The target is the bacterial protein uS9, a component of the small ribosomal subunit. The site is a patch of beta strands and neighbouring loops, where aromatic and aliphatic side chains lie among charged ones.

Target sequence: MRNVVYYATGRRKESTARVFLKPGKGEIFINDKPLDEYFRMREAYRIKVRKPLEVLGILSKYRVDAYVKGGGTTGQADAVSLGLARALASISDEYKKILRKYDLLTRDSREVERKHYNKHKARKAHQWHKR

Starting 73-residue minibinder: DFDELYRLLLRLFVSDASKKEKKKILEKIEKIMKKDKKNKKKYKKLIKKIKKVMDNDDDDLILAVMNMFVSIQ

Predicted complex (target, then binder):
Amino acid sequence: MRNVVYYATGRRKESTARVFLKPGKGEIFINDKPLDEYFRMREAYRIKVRKPLEVLGILSKYRVDAYVKGGGTTGQADAVSLGLARALASISDEYKKILRKYDLLTRDSREVERKHYNKHKARKAHQWHKR
Amino acid sequence: DFDELYRLLLRLFVSDASKKEKKKILEKIEKIMKKDKKNKKKYKKLIKKIKKVMDNDDDDLILAVMNMFVSIQ
Repeated sequence: MRNVVYYATGRRKESTARVFLKPGKGEIFINDKPLDEYFRMREAYRIKVRKPLEVLGILSKYRVDAYVKGGGTTGQADAVSLGLARALASISDEYKKILRKYDLLTRDSREVERKHYNKHKARKAHQWHKR
Repeated sequence: DFDELYRLLLRLFVSDASKKEKKKILEKIEKIMKKDKKNKKKYKKLIKKIKKVMDNDDDDLILAVMNMFVSIQ
């Protein structure tokens, strides 16, 4: 296995993640803490971060070091997952193809909204207000 | 060791550490590298590049230095 470092960034809302990959044993660190410590009380976030590695079947192949700042923990988990997916996609076109199949390279909420965006909003009386 | 140096380098380049803190991190990196007599010449060259890159927040340069480091091992 070559000793090469791969790098990418991920952004979600106000969160920015810088993700470094190298061959390893499946260690994942966020801001110098193990993944399970950084998102200790949020199993869903730990799953989200691992997802790119899981769909590629390489959970034990790389060491991941991510540095994240800004936003809340949901945005941070999303940013790390996206940065990791992008770094993995830079390794090979096969990884990139699989990651795109699972929509892991696109965190933009701009689904093709035009089709279901007809002007007939079911309820357009904006009654709810939160103050 | 190698894992410690790898994390220290990432902290040096990527963290929001102050200039004073980064200087302390660099000093620790130099001490660890000087203990490695086997790679003395390679680490001497690497330290020069590290000092150049730490003053430039350029991800391509950071990645180049990180790849130089991992290739030594």

All structures and binding effects here are computed predictions, not experimental findings. The binder's helix 1 lies across target Phe20 and Tyr67, while helix 4 covers target Val5 and Tyr7. Each round modifies the parent sequence, meaning the best design so far, and substitutions always refer to the binder.

The first round changes aspartate 3 to glutamate in helix 1, serine 71 to alanine in helix 4 and the terminal glutamine 73 to asparagine. Predicted affinity is roughly maintained. Asp3 only grazes target Arg63, whereas the longer Glu3 forms a salt bridge with target Lys22, to no evident net benefit. Positions 71 and 73 make little or no contact either way.

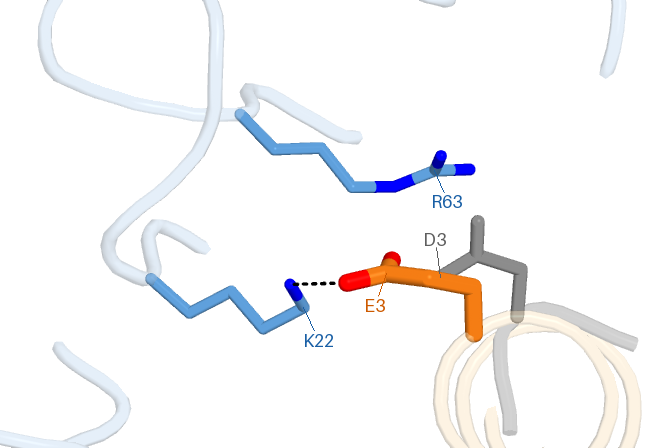
Aspartate 3 to glutamate near target Lys22 and Arg63, with the old side chain gray, the new one orange and target residues blue. These views use one predicted model apiece and draw its polar contacts as dashes; the description keeps to bonds found in a majority of the models.

Changing valine 70 to alanine, in helix 4, seems to hurt predicted binding. Valine rests against target Asn3 and Val5, but alanine reaches only Asn3. Binder Phe2 picks up target Lys22, while binder Arg7 loses its hydrogen bond to the backbone of target Asp32. In this setting, the smaller side chain probably gives up useful packing.

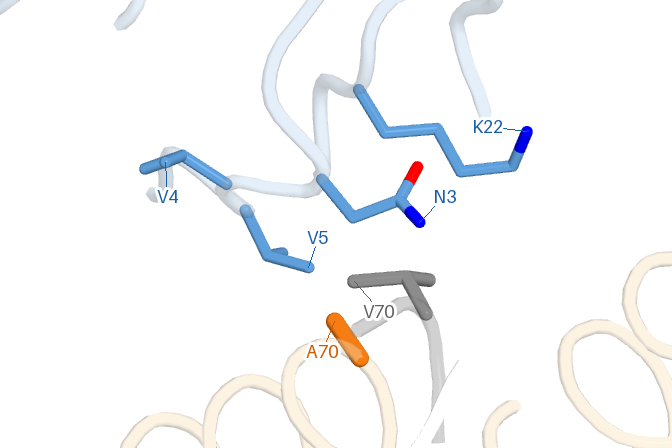
Valine 70 to alanine beside target Asn3, Val4, Val5 and Lys22.

Introducing aspartate 3 to glutamate, tyrosine 6 to phenylalanine and methionine 66 to alanine sharply lowers predicted affinity, leaving no reliable bound structure. In the parent, Tyr6 in helix 1 lies against target Lys22 and Arg63, and Met66 in helix 4 covers target Val5. Since Glu3 was tolerated earlier, suspicion falls on the missing hydroxyl, the shortened hydrophobic side chain, or both.

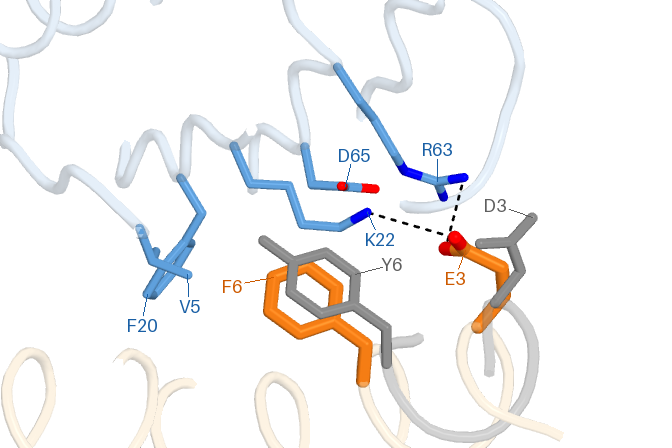
Tyrosine 6 to phenylalanine and aspartate 3 to glutamate, with target Val5, Lys22 and Arg63.

With valine 14 to leucine, valine 70 to tryptophan and glutamine 73 to threonine, the binder is predicted to associate less readily than the parent. Leu14 in helix 1 keeps valine's partners, target Arg18, Phe20 and Tyr67, and Thr73 makes no lasting contact. Trp70 adds target Val4, Lys22 and a hydrogen bond to the Asn3 backbone. However, binder Ile62 leaves target Phe20, Leu63 leaves target Val5 and Arg7 loses its backbone hydrogen bond, so the added bulk may disturb the wider fit.

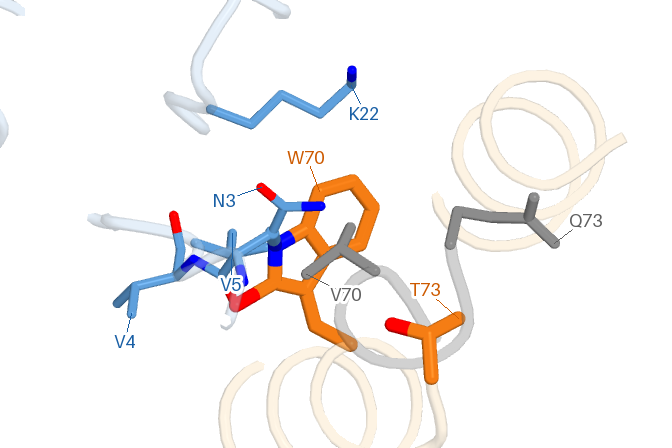
Valine 70 to tryptophan and glutamine 73 to threonine, with target Asn3, Val4, Val5 and Lys22.

After aspartate 16 to glutamine, computed affinity stays about level. Both side chains merely brush target Lys69 from the loop after helix 1, so this charge appears to contribute little.

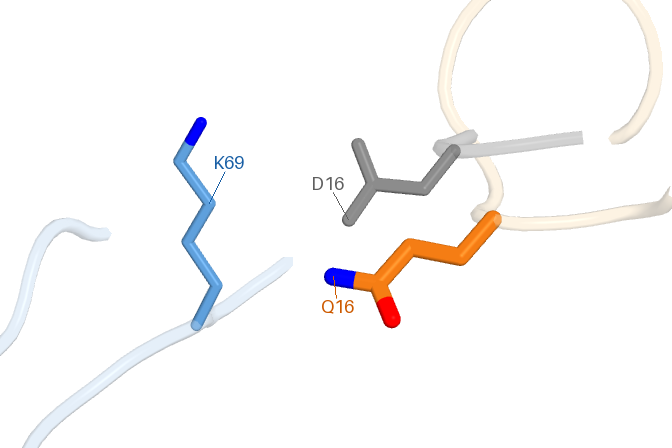
Aspartate 16 to glutamine near target Lys69.

The leucine 63 to tryptophan substitution in helix 4 appears to weaken modelled binding. Leucine sits against both target Val5 and Tyr7. Tryptophan keeps Tyr7 but trades the Val5 packing for a hydrogen bond to its backbone, while binder Val70 gains target Val4. The large, flat ring probably fits this surface less well.

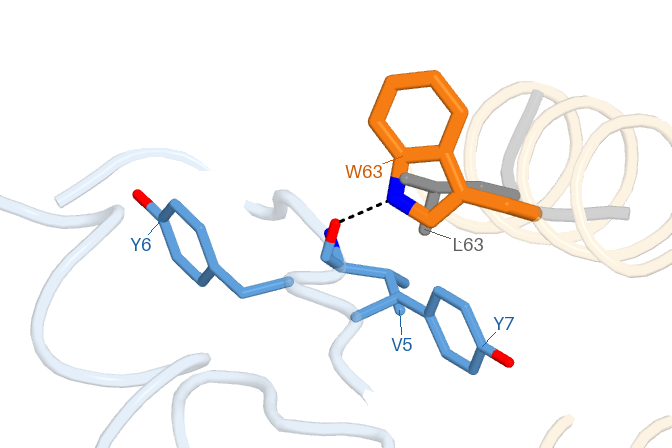
Leucine 63 to tryptophan against target Val5, Tyr6 and Tyr7.

Combining aspartate 3 to glutamate, leucine 10 to asparagine and leucine 63 to tyrosine reduces predicted affinity. Glu3 now pairs with target Arg63. In helix 1, Leu10 touches target Phe20, Asp65 and Tyr67, whereas Asn10 loses Asp65 and puts a polar amide against the rings. Tyr63 abandons target Val5 and Tyr7 for target Tyr6. Binder Asp59 also loses its salt bridge to target Arg18, and Arg7 its backbone hydrogen bond. Either leucine replacement could be responsible.

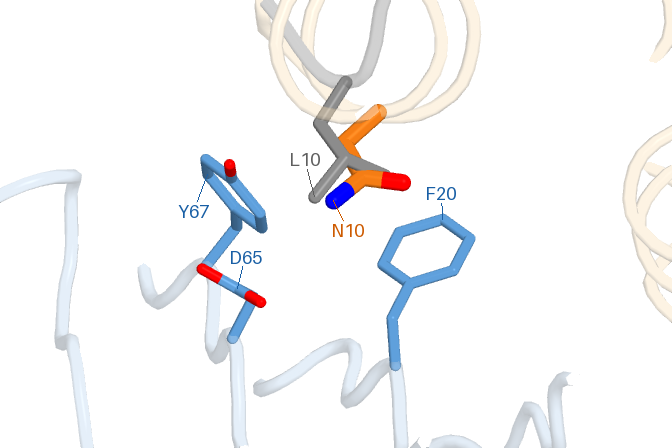
Leucine 10 to asparagine, with target Phe20, Asp65 and Tyr67.

The arginine 7 to histidine variant is expected to bind less readily than the parent. From helix 1, arginine makes both a salt bridge and a backbone hydrogen bond with target Asp32, despite lying near the like-charged target Arg63. Shorter and mostly neutral, histidine manages only a hydrogen bond to Asp32, which suggests that reach and charge matter here.

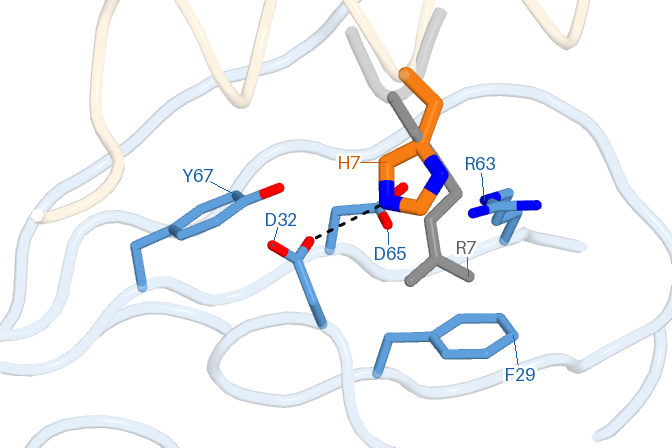
Arginine 7 to histidine, with target Asp32 and Arg63.

Following leucine 10 to phenylalanine, arginine 11 to tyrosine and leucine 63 to alanine, predicted affinity falls steeply, and the binder has no dependable placement. The substitutions remove the charge that pairs Arg11 in helix 1 with target Asp32, put a ring where Leu10 fitted, and trim the side chain covering target Val5 and Tyr7. Their effects cannot be separated.

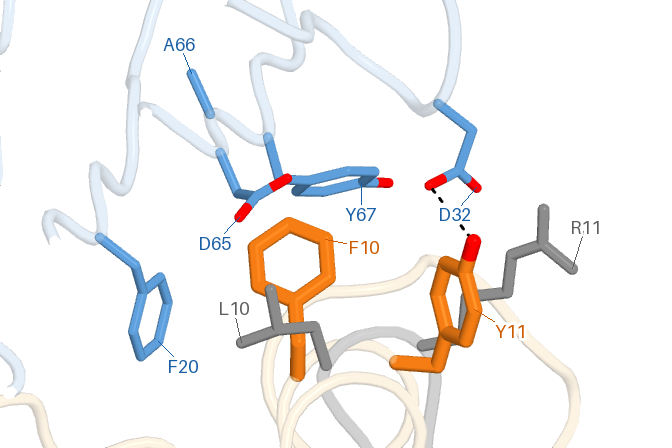
Leucine 10 to phenylalanine and arginine 11 to tyrosine, with target Phe20, Asp32 and Tyr67.

Changing arginine 7 to glutamate looks harmful to predicted binding. The reversed charge forms a salt bridge with target Arg63 in place of Asp32, and the binder shifts. Binder Phe2 gains target Asn3, Val4 and Val5, but Leu10 loses target Tyr67, Val14 loses target Arg18, and Arg11 loses its Asp32 salt bridge. Fixing a local repulsion seems to cost helix 1 its seating.

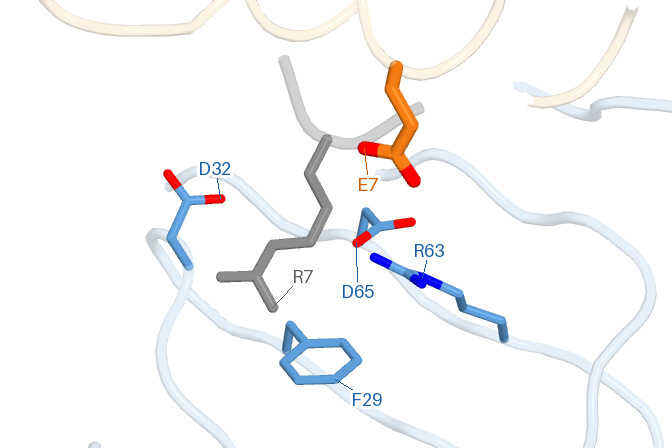
Arginine 7 to glutamate, with target Asp32 and Arg63.

Introducing phenylalanine 13 to glutamate, valine 14 to tryptophan and asparagine 67 to phenylalanine greatly lowers computed affinity, and no convincing complex emerges. In the parent, Phe13 in helix 1 just skims target Arg18, Val14 sits against the aromatic patch, and Asn67 in helix 4 hydrogen-bonds to the target Val5 backbone. Crowding by the new rings is plausible but unproven.

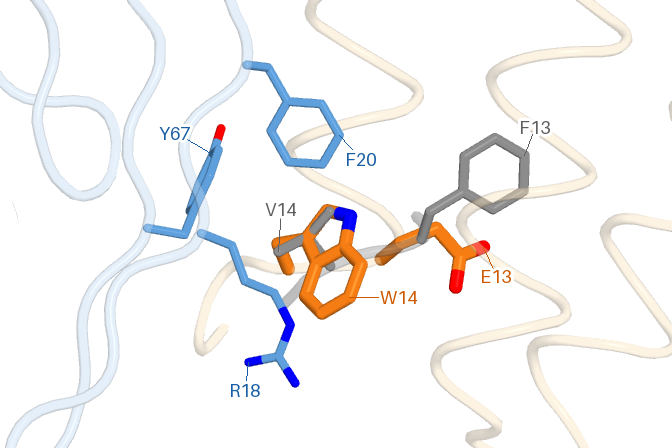
Valine 14 to tryptophan and phenylalanine 13 to glutamate, with target Arg18, Phe20 and Tyr67.

With valine 14 to alanine, asparagine 67 to glutamine and valine 70 to alanine, the binder is predicted to associate more readily, and this becomes the parent sequence. Ala14 keeps valine's partners, Gln67 gives up the hydrogen bond and hardly meets target Val5, and Ala70 touches target Asn3, Val4 and Val5. The binder's Phe13 backbone now hydrogen-bonds to target Arg18, while binder Phe2 and Tyr6 gain target Asn3 and Val5, respectively. Arg7 loses its backbone hydrogen bond and Leu63 loses target Val5.

Smaller side chains may let both helices settle closer. Still, Ala70 alone was unfavorable, so the credit belongs to the combination.

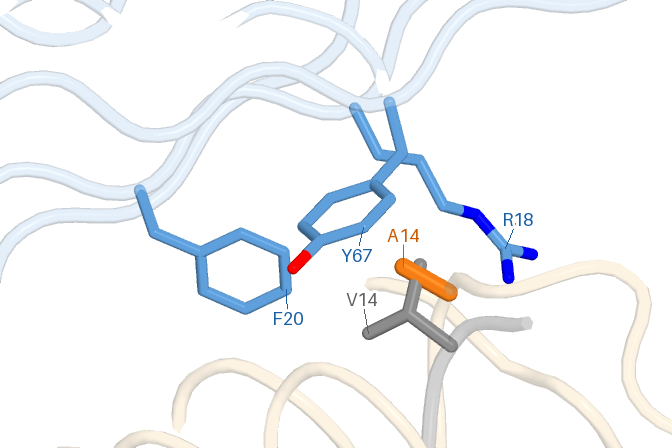
Valine 14 to alanine against target Arg18, Phe20 and Tyr67.

Following tyrosine 6 to isoleucine, aspartate 57 to tyrosine and glutamine 73 to histidine, predicted affinity drops far below the new parent's, with no trustworthy binding arrangement. Gone are the ring lying on target Val5 and Lys22, the loop carboxylate paired with target Arg18, and the glutamine against target Asn3. Any of these losses might contribute.

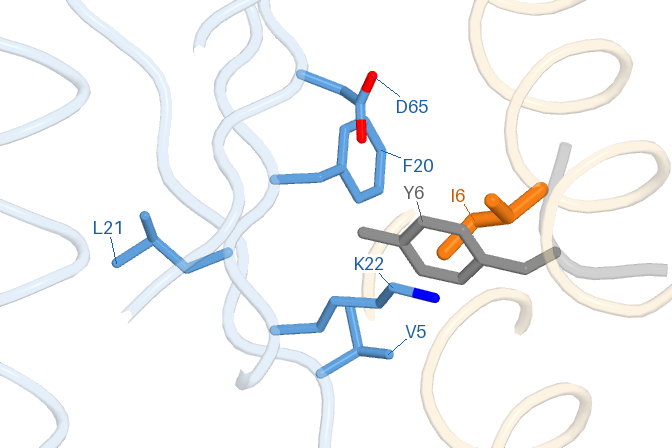
Tyrosine 6 to isoleucine, with target Val5, Phe20 and Lys22.

The alanine 70 to proline substitution seems to hurt modelled binding badly. Proline retains target Asn3 and Val5 but loses Val4. Farther off, binder Ala14 loses target Arg18 and Phe20, although Phe13, Ser15 and Ile62 gain contacts. Proline cannot donate a helical backbone hydrogen bond, so it may distort helix 4 and unsettle the whole interface.

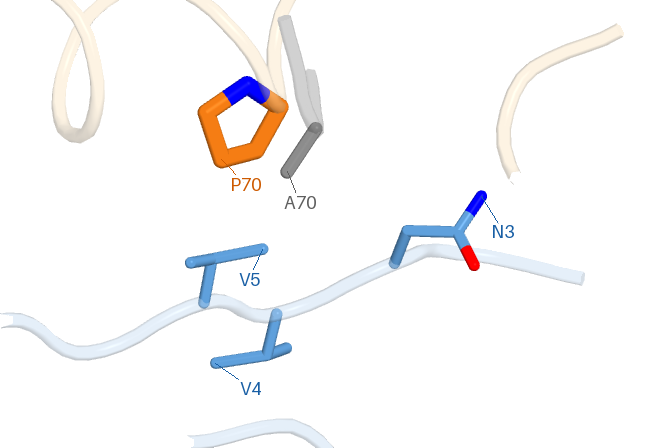
Alanine 70 to proline beside target Asn3, Val4 and Val5.

Introducing phenylalanine 13 to tyrosine, alanine 14 to serine and serine 15 to glutamate lowers predicted affinity by a wide margin. Tyr13 preserves the backbone hydrogen bond to target Arg18, and loop residue 15 goes from grazing target Tyr67 to a salt bridge with target Lys69. Ser14, however, keeps only Tyr67, losing Arg18 and Phe20. A hydroxyl may suit this spot poorly, though it is not tested alone.

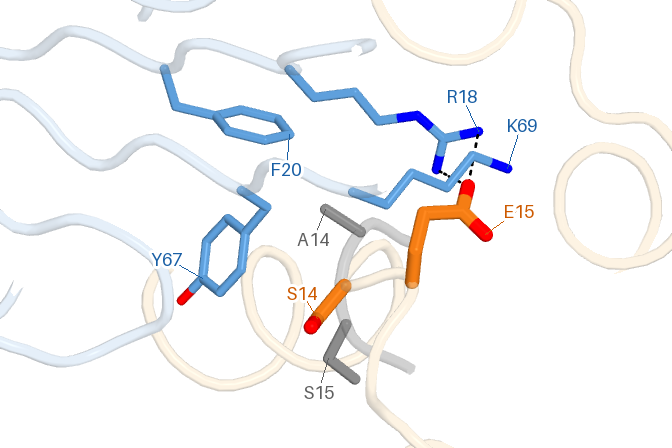
Alanine 14 to serine and serine 15 to glutamate, with target Arg18, Phe20, Tyr67 and Lys69.

The variant with leucine 10 to arginine, isoleucine 47 to leucine and leucine 63 to alanine is expected to bind less readily than the parent. Arg10 keeps leucine's partners and adds a salt bridge to target Asp65 and a hydrogen bond to target Tyr67, but approaches the positive target Arg63. Position 47 in helix 3 stays off the interface, and Ala63 still touches target Tyr7. Binder Ala14 again loses target Arg18 and Phe20, which may outweigh the polar gains.

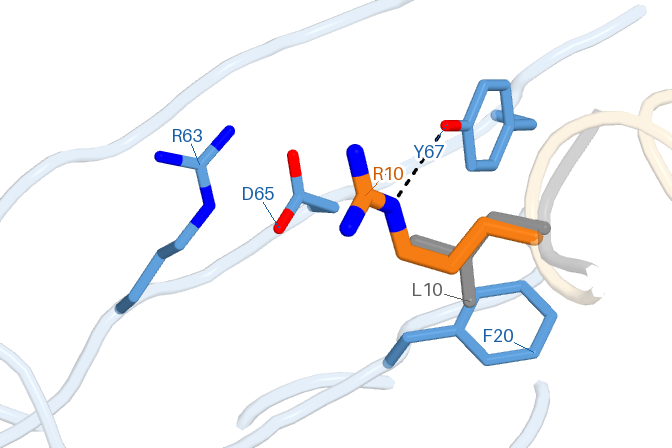
Leucine 10 to arginine among target Phe20, Arg63, Asp65 and Tyr67.

With leucine 10 changed to isoleucine, predicted affinity increases, and the substitution is kept. Both residues touch target Phe20, Asp65 and Tyr67, so the contacts do not explain the gain. Branching nearer the backbone may simply give a snugger fit.

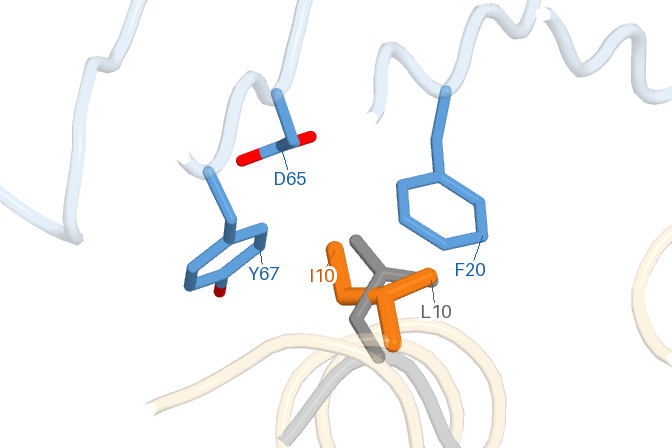
Leucine 10 to isoleucine against target Phe20, Asp65 and Tyr67.

That variant is the best overall, carrying Ile10, Ala14, Gln67 and Ala70. It is predicted to bind far better than the starting design, with a confidently modelled interface.

Final sequence: DFDELYRLLIRLFASDASKKEKKKILEKIEKIMKKDKKNKKKYKKLIKKIKKVMDNDDDDLILAVMQMFASIQ

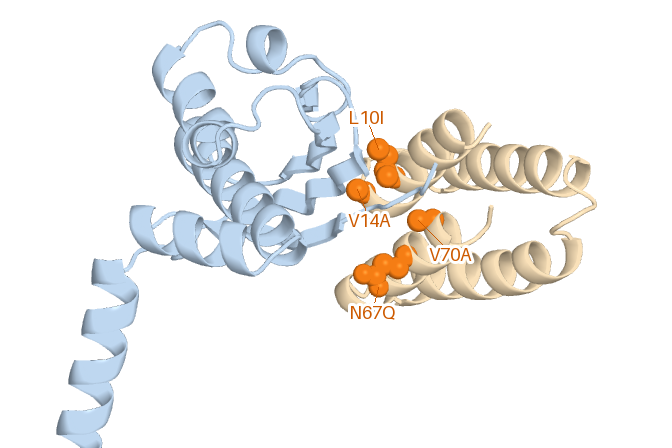
The final complex, with the target pale blue, the binder pale orange and side chains that differ from the start as orange spheres.

For this target, the predictions favor compact nonpolar side chains over its Phe20 and Tyr67: isoleucine at binder position 10 and alanine at 14, the latter accompanied by Gln67 and Ala70. Binder Tyr6, Ile62, Leu63 and Met66 extend the packing across target Val5, Tyr7, Phe20 and Lys22. Around that core, binder Arg11 pairs with target Asp32, and binder Asp57 and Asp59 with target Arg18. Arginine fares best of the residues tried at position 7, although its Asp32 contacts are absent from the final model. Positions 3, 16, 71 and 73 appear to tolerate modest changes.

The predictions argue against proline at 70 and tryptophan at 63 and, less certainly because these come in combinations, against large rings or polar groups at 10 and 14. They also discourage accepting a new salt bridge or hydrogen bond at the expense of the central packing.